# Nanobody replacements against a DinB superfamily protein

The target was a DinB superfamily protein from the Terrabacteria group.

Target sequence: MTKTMTVREAEARLRGWIRELPPLLADRSEEALKVRPEPGRWSQLEILGHLCDSALHNLMRFVRIRIEPQPLPLTPYAQDDWVSGQRYQAASYDHVLSLWLALNTRIADVWAGLPEGGGEWTFLRPDGTTITLELWAEDYVLHLEHHLRAMNID

Starting nanobody, numbered sequentially rather than by an antibody scheme: QVQLVESGGGLVQAGGSLRLSCAASGRDFKNYVMGWFRQAPGKEREIVGAIIWIPLSTYYADSVRGRVTISRDYAQNTVYLQMNSLKPEDTAVYYCAAGYIGNSSLKGALSNADYWGQGTQVTVSS

Predicted complex (target, then binder):
């Protein structure tokens, strides 16, 4: 089976990253952050931008599930087009980091404000199965951490 | 061991539809882009579409955009390619593939796929 992180545990982990990520990146030059290591591989700045896109789409999901009928449909988005469309590779690192911080702070605050039992609310996957808010929040944090590890951030 | 097994290919008239399936087994594919390539005779293999579990994203090649839908059945760990309004130009061997996302775009990850199916023939007659 699956180990389930509670929403409050996911919140704590996310706030930990909000606090810890800026100093972990502080010594990286903007030049280094913009290097694409291979064709088809994002730069570290593009990875951070992708994490902003993930935060944006998921912030909307975590707010909407409170408001709209459940199970709330999860709609896929075109992440490659989002990273290029946001022009992260040409953006200021400070701007993208500030965006990442703001969006994830909003997510953490939304999670903190859920009523008792809100973790049991459900999303509807495109294949017709459901997933609880609690599990989706865990998946959000694990996805974030996957990319941070790939940036050599432990 | 990892297996990707395609099915659903065949002969179809132009304007028709086919649904390809790719049953995946042998590992956790959570951080894998899964998708489809096609290769027509004498042409290079090209991506048709891709999907990833989280953050739940898709990609479609321009040549098929609007005519195909990629989806995933998480319980059966199966990826589907629904193809509609088929044209003779869609005639090709279609391959399922899975590539580790890492810090790549969907297109990039699938272009460097770790796992490949054996292929299934789709033939669209006029």
């Amino acid at each position: 089976m699956t180990k389930t992180m509670t929403v409050r545990e996911a919140e704590a982990r996310l706030r930990g990253w909000i606090r810890e990520l800026p100093p972990l990146l502080a010594d990286r030059s903007e030049e280094a952050l913009k290097v694409r290591p291979e064709p088809g591989r994002w730069s570290q700045l593009e990875i951070l931008g992708h994490l902003c896109d993930s935060a944006l789409h998921n912030l909307m999901r975590f707010v909407r599930i409170r408001i709209e009928p459940q199970p709330l449909p999860l709609t896929p988005y075109a992440q490659d087009d989002w990273v290029s469309g946001q022009r992260y590779q040409a953006a200021s690192y400070d701007h993208v980091l500030s965006l990442w911080l703001a969006l994830n702070t909003r997510i953490a605050d939304v999670w903190a404000g859920l009523p008792e039992g809100g973790g049991e609310w459900t999303f509807l996957r495109p294949d017709g199965t459901t997933i609880t808010l609690e599990l989706w929040a865990e998946d959000y944090v694990l996805h974030l951490e996957h990319h941070l590890r790939a940036m050599n951030i432990d | 061991q990892v297996q990707l097994v395609e099915s659903g290919g065949g002969l179809v008239q132009a304007g028709g539809s086919l649904r390809l399936s790719c049953a995946a087994s042998g590992r956790d594919f959570k951080n894998y882009v899964m998708g489809w390539f096609r290769q027509a005779p004498g042409k290079e293999r090209e991506i048709v579409g891709a999907i990833i579990w989280i953050p739940l994203s898709t990609y479609y090649a321009d040549s098929v955009r609007g005519r195909v839908t990629i989806s995933r059945d998480y319980a059966q760990n199966t990826v589907y390619l629904q193809m509609n309004s088929l044209k003779p130009e869609d005639t090709a061997v279609y391959y399922c593939a899975a590539g580790y996302i890492g810090n790549s775009s969907l297109k990039g990850a699938l272009s460097n796929a770790d796992y490949w199916g054996q292929g299934t023939q789709v033939t669209v007659s006029s």

Every structure and binding outcome below was computed, and none was measured.

## Step 1: isoleucine 101 to threonine, leucine 106 to arginine

In the binder's CDR3, Ile101 rested on target His146, while Leu106 lay against target Gln79 and Asp80, its backbone hydrogen-bonded to the latter. For this binder, the pair was predicted to hinder binding severely.

The variant could not be placed reliably on the target. Making both hydrophobic side chains polar may have cost packing, but their effects were not separated. The starting sequence remained the working design.

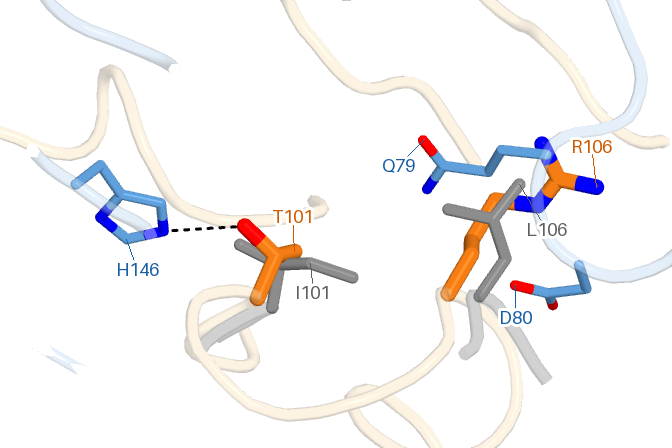
Leucine 106 to arginine and isoleucine 101 to threonine, with old side chains gray, new ones orange, and target Gln79, Asp80 and His146 blue. Dashes in these pictures mark polar contacts in a single prediction; the text goes by what most predictions agree on, which may be fewer bonds.

## Step 2: proline 55 to isoleucine, alanine 109 to leucine

Pro55 in CDR2 nestled among target His50, Tyr77 and His143 and made a backbone hydrogen bond to Arg61. Ala109 in CDR3 had no lasting target contact. With these replacements, predicted binding weakened sharply.

No dependable binding geometry emerged. Proline restricts the backbone, so its removal may have unsettled CDR2, although the new leucine could also have contributed. Neither replacement was kept.

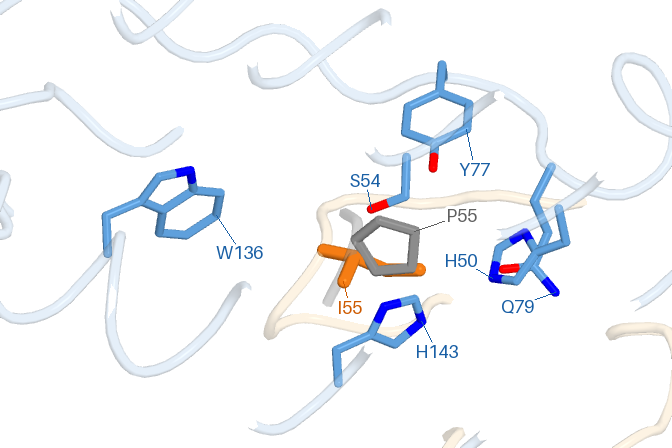
Proline 55 to isoleucine, with target residues including His50, Tyr77 and His143.

## Step 3: leucine 106 to methionine

Binder Leu106, which lay against target Gln79 and Asp80, was replaced alone. When methionine was introduced, the computed verdict for binding was improvement.

Met106 retained that packing and the backbone hydrogen bond to Asp80. Next door, binder Ser105 gained a hydrogen bond to the backbone of target Gly40 and stopped touching Asp80. A flexible, unbranched side chain may have fitted this polar helical surface more comfortably than leucine. Met106 entered the working design.

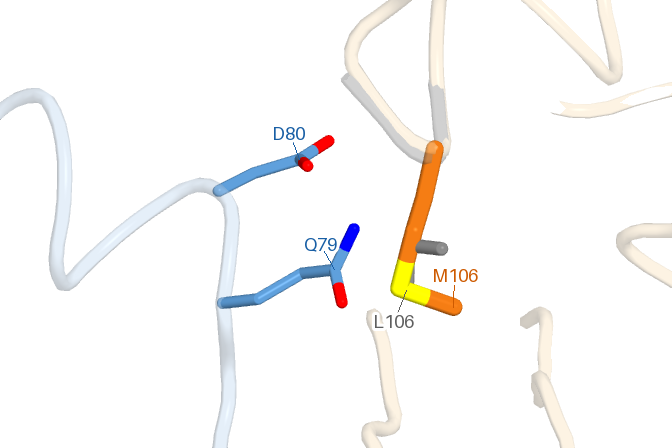
Leucine 106 to methionine, beside target Gln79 and Asp80.

## Step 4: threonine 58 to tyrosine, isoleucine 101 to aspartate

Thr58 in CDR2 touched target Pro76 and paired backbone to backbone with Tyr77, while binder Ile101 leaned on target His146. The replacements were predicted to make the nanobody a stronger binder than the working design.

Tyr58 preserved the threonine's contacts. Asp101 made a backbone hydrogen bond to His146 in place of the packing, and binder Gly102 gained one to target Arg41. The aromatic ring may have covered Pro76 better, or CDR3 may have settled more favorably, but neither replacement could be credited alone. Both were carried forward.

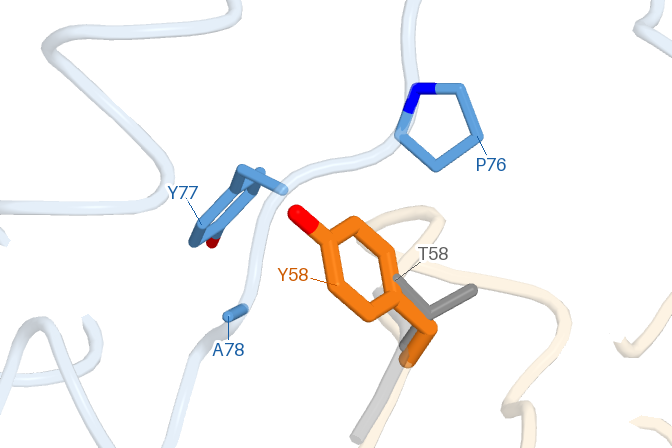
Threonine 58 to tyrosine, beside target Pro76, Tyr77 and Ala78.

## Step 5: proline 55 to isoleucine

Binder Pro55 still sat among target His50, Tyr77 and His143, its backbone bonded to Arg61. For isoleucine alone, the prediction was weakened binding relative to the working design.

Of those partners, Ile55 kept only His143. Binder Trp53 also lost a hydrogen bond to target Asp139, and binder Ile54 came away from target Trp136. New contacts elsewhere apparently did not compensate, suggesting that the compact proline ring both fitted this site and positioned its neighbors. Proline stayed.

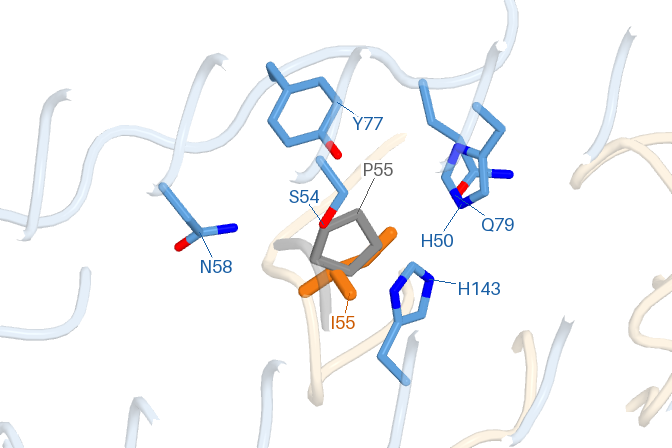
Proline 55 to isoleucine, among target residues including His50, Tyr77, Gln79 and His143.

## Step 6: proline 55 to isoleucine, serine 104 to valine

The same replacement beside target His50, Tyr77 and His143 was combined with one at CDR3 Ser104, which touched target Arg41. For this binder, the combination was expected to hinder binding greatly.

Ile55 again reached only His143, while Val104 met target Gly40 as well as Arg41. The drop exceeded that for isoleucine alone, hinting that a branched, nonpolar residue suited position 104 poorly, though its contacts did not show why. Both were discarded.

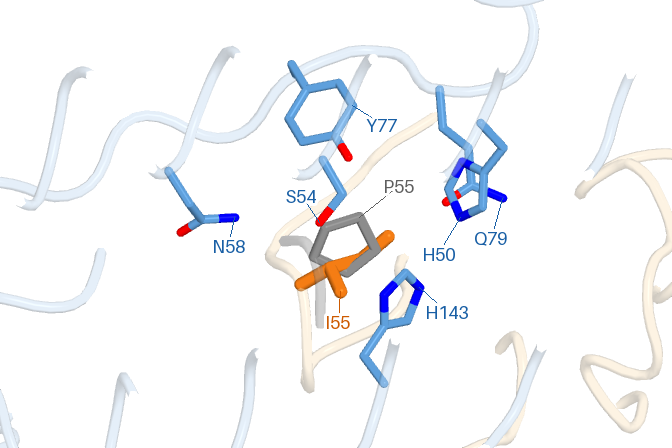
Proline 55 to isoleucine, near target His50, Ser54, Tyr77 and His143.

## Step 7: aspartate 101 to tyrosine

Binder Asp101 met target His146 through a backbone hydrogen bond. With tyrosine there, modelled binding weakened.

Tyr101 kept that bond, added hydrogen bonds to target His50, Gln79 and His147, and pressed against the last two. However, binder Ile54 lost its packing against target Trp136, and binder Pro55 and Gly102 lost their backbone bonds to target Arg61 and Arg41, respectively. Making room for the ring probably disturbed both loops more than its own contacts repaid. Aspartate was retained.

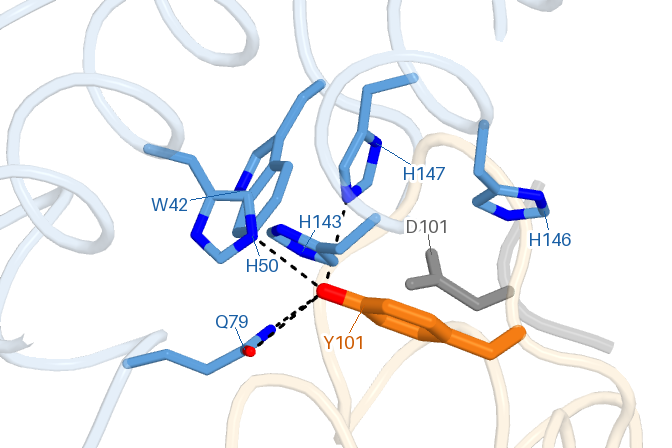
Aspartate 101 to tyrosine, with target residues including His50, Gln79, His146 and His147.

## Step 8: lysine 30 to serine

Lys30 in CDR1 formed a salt bridge with target Asp139. When serine was introduced, the predicted verdict for binding was essentially no change.

Ser30 found no stable partner, and binder Ile54 lost contact with target Trp136. The salt bridge apparently contributed little, as can happen when water competes for both charges. The working design kept lysine.

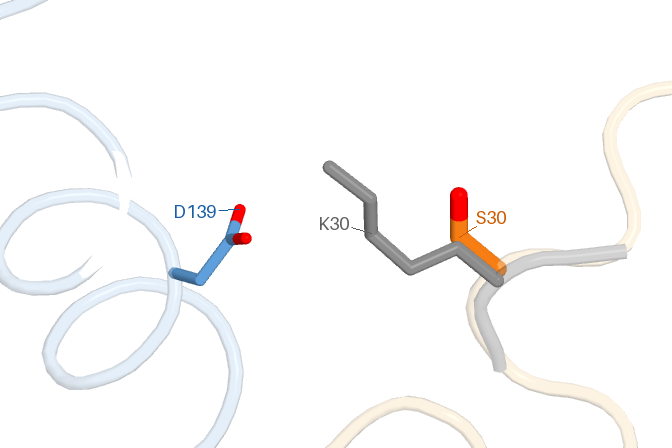
Lysine 30 to serine, with target Asp139.

## Step 9: asparagine 103 to aspartate, alanine 109 to leucine

Asn103 in CDR3 paired with the backbone of target Trp42, lay against Ile47, His147 and Ala150, and hydrogen-bonded to both the side chain and backbone of His147. Binder Ala109 had no regular partner. The replacements were predicted to render the binder far less potent than the working design.

Asp103 kept Trp42 and Ile47 and gained a salt bridge with target Arg41, but lost His147 and Ala150. Leu109 did not engage the target. Aspartate lacks the amide's hydrogen-bond donor, which may explain part of the loss, although the leucine could not be cleared. Neither was adopted.

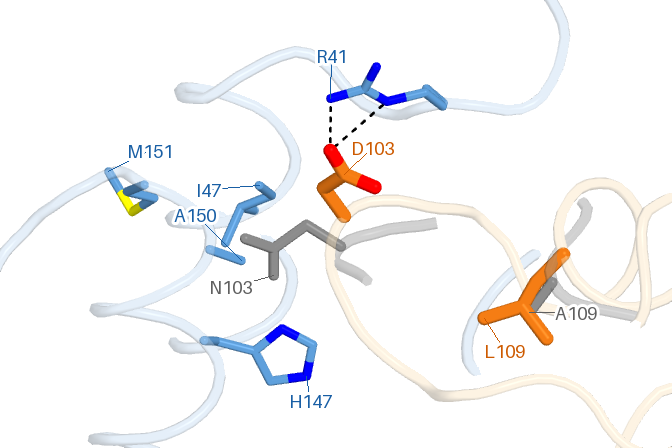
Asparagine 103 to aspartate and alanine 109 to leucine, with target residues including Arg41, Ile47, His147 and Ala150.

## Step 10: glycine 102 to leucine, alanine 109 to leucine

The backbone of binder Gly102 hydrogen-bonded to target Arg41, while binder Ala109 made no persistent contact. The computed call for this pair was much weaker binding than the working design.

Leu102 kept the bond and Leu109 gained no partner, so the contacts did not explain the result. CDR3 may have needed glycine's backbone freedom, or lacked room for one of the leucines. Both were dropped.

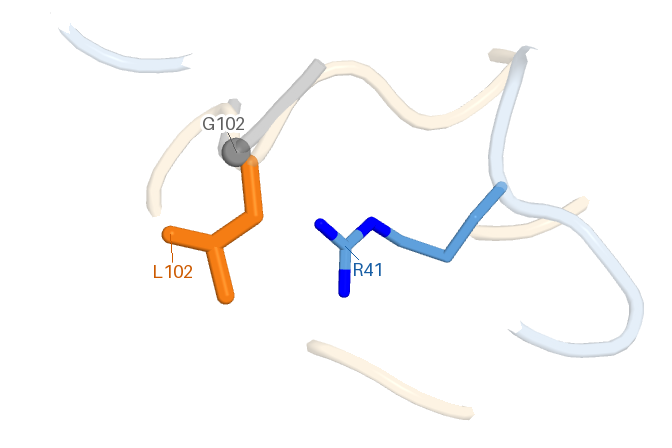
Glycine 102 to leucine, beside target Arg41.

## Step 11: proline 55 to isoleucine, serine 105 to glutamate

Binder Pro55 contacted target His50, Tyr77 and His143, while Ser105 in CDR3 hydrogen-bonded to the backbone of target Gly40 and touched Trp42. With both replaced, predicted binding fell steeply.

Ile55 again held only His143. Glu105 kept the backbone pairing with Gly40 but lost serine's other contacts and lay against target Asp80. Repulsion between these carboxylates plausibly added to the cost of removing proline. The working design was unchanged.

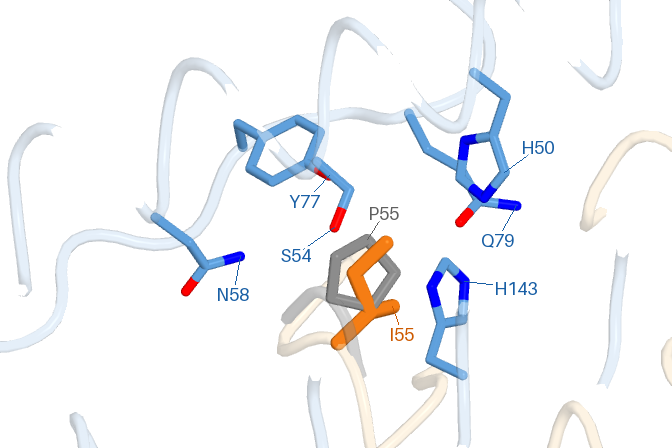
Proline 55 to isoleucine, shown with target His50, Asn58, Tyr77 and His143.

## Step 12: tyrosine 100 to glutamine

Tyr100 in CDR3 rested against target His146. When glutamine was introduced, the modelled verdict for binding was impairment.

Gln100 made no sustained contact, although binder Asp101 now leaned on His146. A broad aromatic ring probably offered the histidine a better surface than a flexible amide could. Tyrosine was kept.

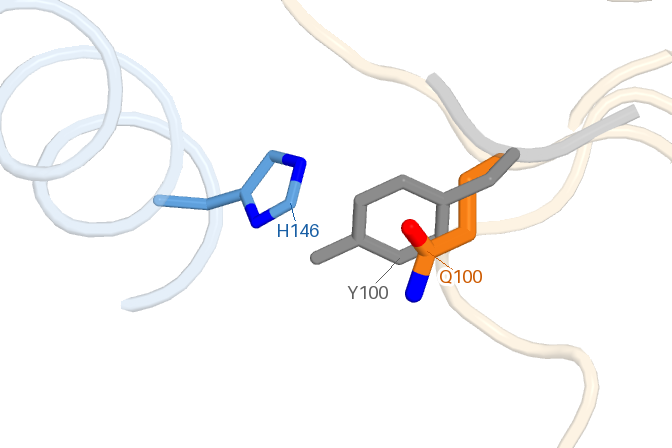
Tyrosine 100 to glutamine, with target His146.

## Step 13: isoleucine 52 to threonine, glycine 108 to alanine

Ile52 in CDR2 only grazed target Gln79, and Gly108 in CDR3 just brushed target Gly40. Together, the replacements were predicted to make the binder more potent than the working design.

Thr52 remained marginal, whereas Ala108 settled against Gly40. Packing was lost between binder Trp53 and target Arg125, and between binder Ser105 and target Trp42. Alanine's methyl group may have filled a small gap or steadied the loop, though an indirect effect of threonine was also possible. Both joined the working design.

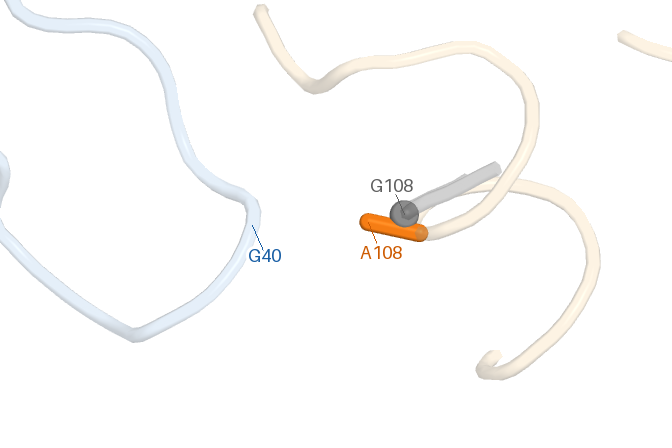
Glycine 108 to alanine, beside target Gly40.

## Step 14: serine 104 to tryptophan, serine 105 to leucine

Binder Ser104 touched target Arg41, and binder Ser105 paired with the backbone of target Gly40. The prediction for these replacements was greatly weakened binding relative to the working design.

Trp104 spread across target Glu38, Gly40 and Arg41, and Leu105 across Gly40, Trp42 and Asp80. Meanwhile, binder Lys107 lost its backbone bond to Asp80, and framework Tyr74 its packing against target Asp127. The added bulk may have kept the rest of the binder from seating well. Both serines stayed.

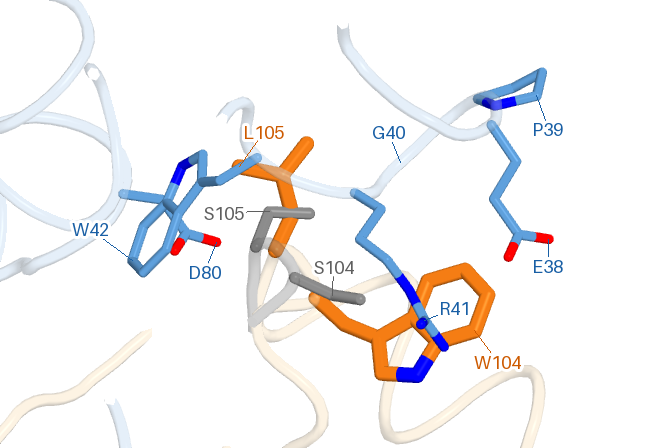
Serine 104 to tryptophan and serine 105 to leucine, with target Glu38 through Trp42 and Asp80.

## Step 15: lysine 30 to arginine, tyrosine 100 to aspartate

Binder Lys30 formed the salt bridge to target Asp139, and binder Tyr100 lay on target His146. For this binder, the pair was predicted to hinder binding.

Arg30 preserved the bridge, while Asp100 exchanged packing for a hydrogen bond to His146, and nearby CDR3 bonds rearranged. Given the earlier glutamine result, losing the aromatic ring seemed the likelier cause, but arginine was never tested alone. Neither was carried forward.

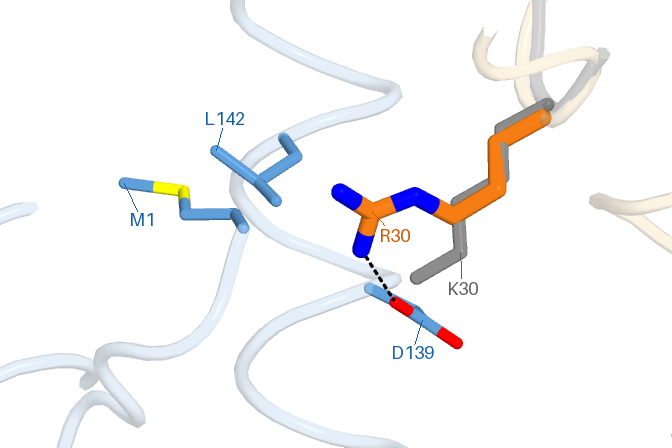
Lysine 30 to arginine, with target Met1, Asp139 and Leu142.

## Step 16: tyrosine 58 to arginine

Binder Tyr58 by now stretched along target Pro76, Tyr77 and Ala78, pairing backbone to backbone with Tyr77. With arginine, computed binding weakened drastically.

Arg58 touched only Pro76, and the backbone pairing disappeared. Binder Ser57 switched its hydrogen bond from the side chain of target Gln79 to its backbone. Threonine and tyrosine had both supported the pairing, so arginine probably upset the alignment of CDR2 along this loop. Tyrosine remained.

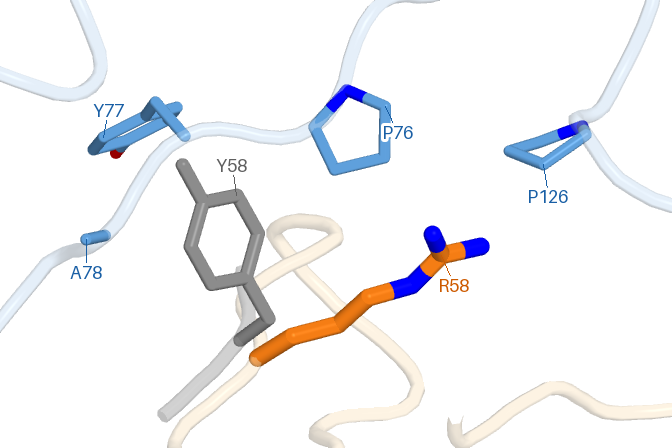
Tyrosine 58 to arginine, with target Pro76, Tyr77, Ala78 and Pro126.

## Step 17: serine 57 to proline, serine 105 to histidine

Ser57 in CDR2 hydrogen-bonded to target Gln79 and the backbone of Tyr77, while binder Ser105 paired with target Gly40. When both replacements were introduced, the predicted verdict for binding was severe impairment.

The modelled complex was too uncertain to assign contacts. Proline lacks serine's hydroxyl and backbone NH, and histidine adds bulk, so either could have disrupted its loop. Both were set aside.

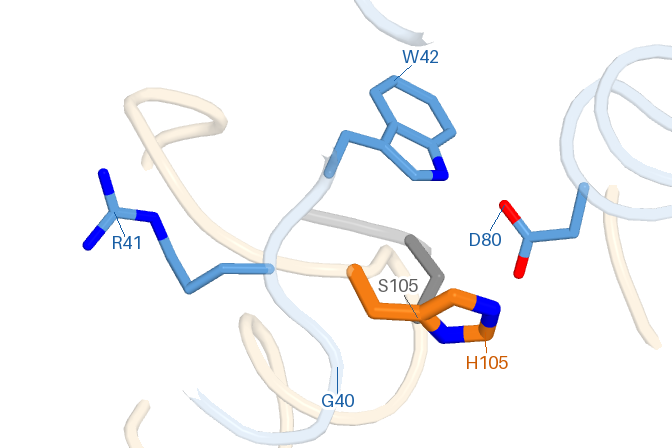
Serine 105 to histidine, with the variant laid onto the earlier design's pose beside target Gly40, Arg41, Trp42 and Asp80.

## Step 18: serine 57 to isoleucine, tyrosine 58 to histidine

Binder Ser57 and Tyr58 together held the target stretch from Pro76 to Gln79. Replacing them was predicted to leave the nanobody a far weaker binder than the working design.

The binder shifted, with Ile57 meeting target Trp136 and His58 hydrogen-bonding to target Asp127. Binder Pro55 left target His50 and Tyr77, and binder Lys30 lost its salt bridge. The original pair probably helped fix the orientation of the whole nanobody, and it was retained.

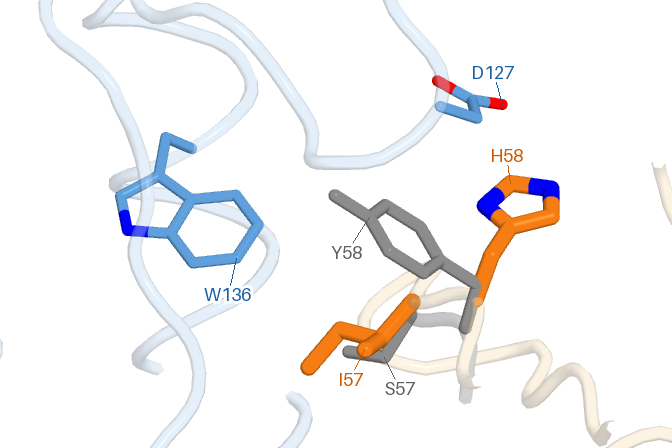
Tyrosine 58 to histidine and serine 57 to isoleucine, with the old binder laid onto the new pose near target Asp127 and Trp136.

## The final design

The best design came from step 13 and was predicted to bind far better than the start. It carried isoleucine 52 to threonine, threonine 58 to tyrosine, isoleucine 101 to aspartate, leucine 106 to methionine and glycine 108 to alanine.

Final sequence: QVQLVESGGGLVQAGGSLRLSCAASGRDFKNYVMGWFRQAPGKEREIVGAITWIPLSYYYADSVRGRVTISRDYAQNTVYLQMNSLKPEDTAVYYCAAGYDGNSSMKAALSNADYWGQGTQVTVSS

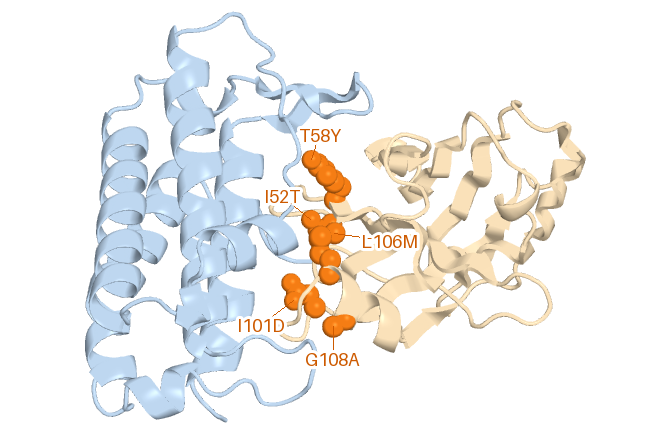
The whole final complex, with the target pale blue, the binder pale orange and side chains that differ from the start as orange spheres.

## What the predictions favored

CDR2 and CDR3 carried most of the interface. In CDR2, the predictions favored a compact proline at 55 against target His50, Tyr77 and His143, a small hydrogen-bonding serine at 57, and tyrosine at 58 along target Pro76 to Ala78. Binder Leu56 and Tyr58 both paired with the backbone of target Tyr77.

In CDR3, they favored an aromatic ring at 100 against target His146, aspartate over tyrosine at 101, and flexible methionine at 106 against target Gln79 and Asp80. Paired replacements gave less direct support for asparagine at 103 near target His147 and for small residues at 102, 104, 105 and 108 along the target's Gly40 to Trp42 loop. The CDR1 salt bridge from Lys30 appeared dispensable.

The clearest things to avoid were isoleucine at binder position 55, arginine at 58 and loss of the ring at 100. Bulk in the small CDR3 positions, negative charge beside target Asp80 and leucine at binder position 109 were also suspect, though none was isolated. Extra contacts often accompanied weaker predicted binding when existing backbone hydrogen bonds were lost.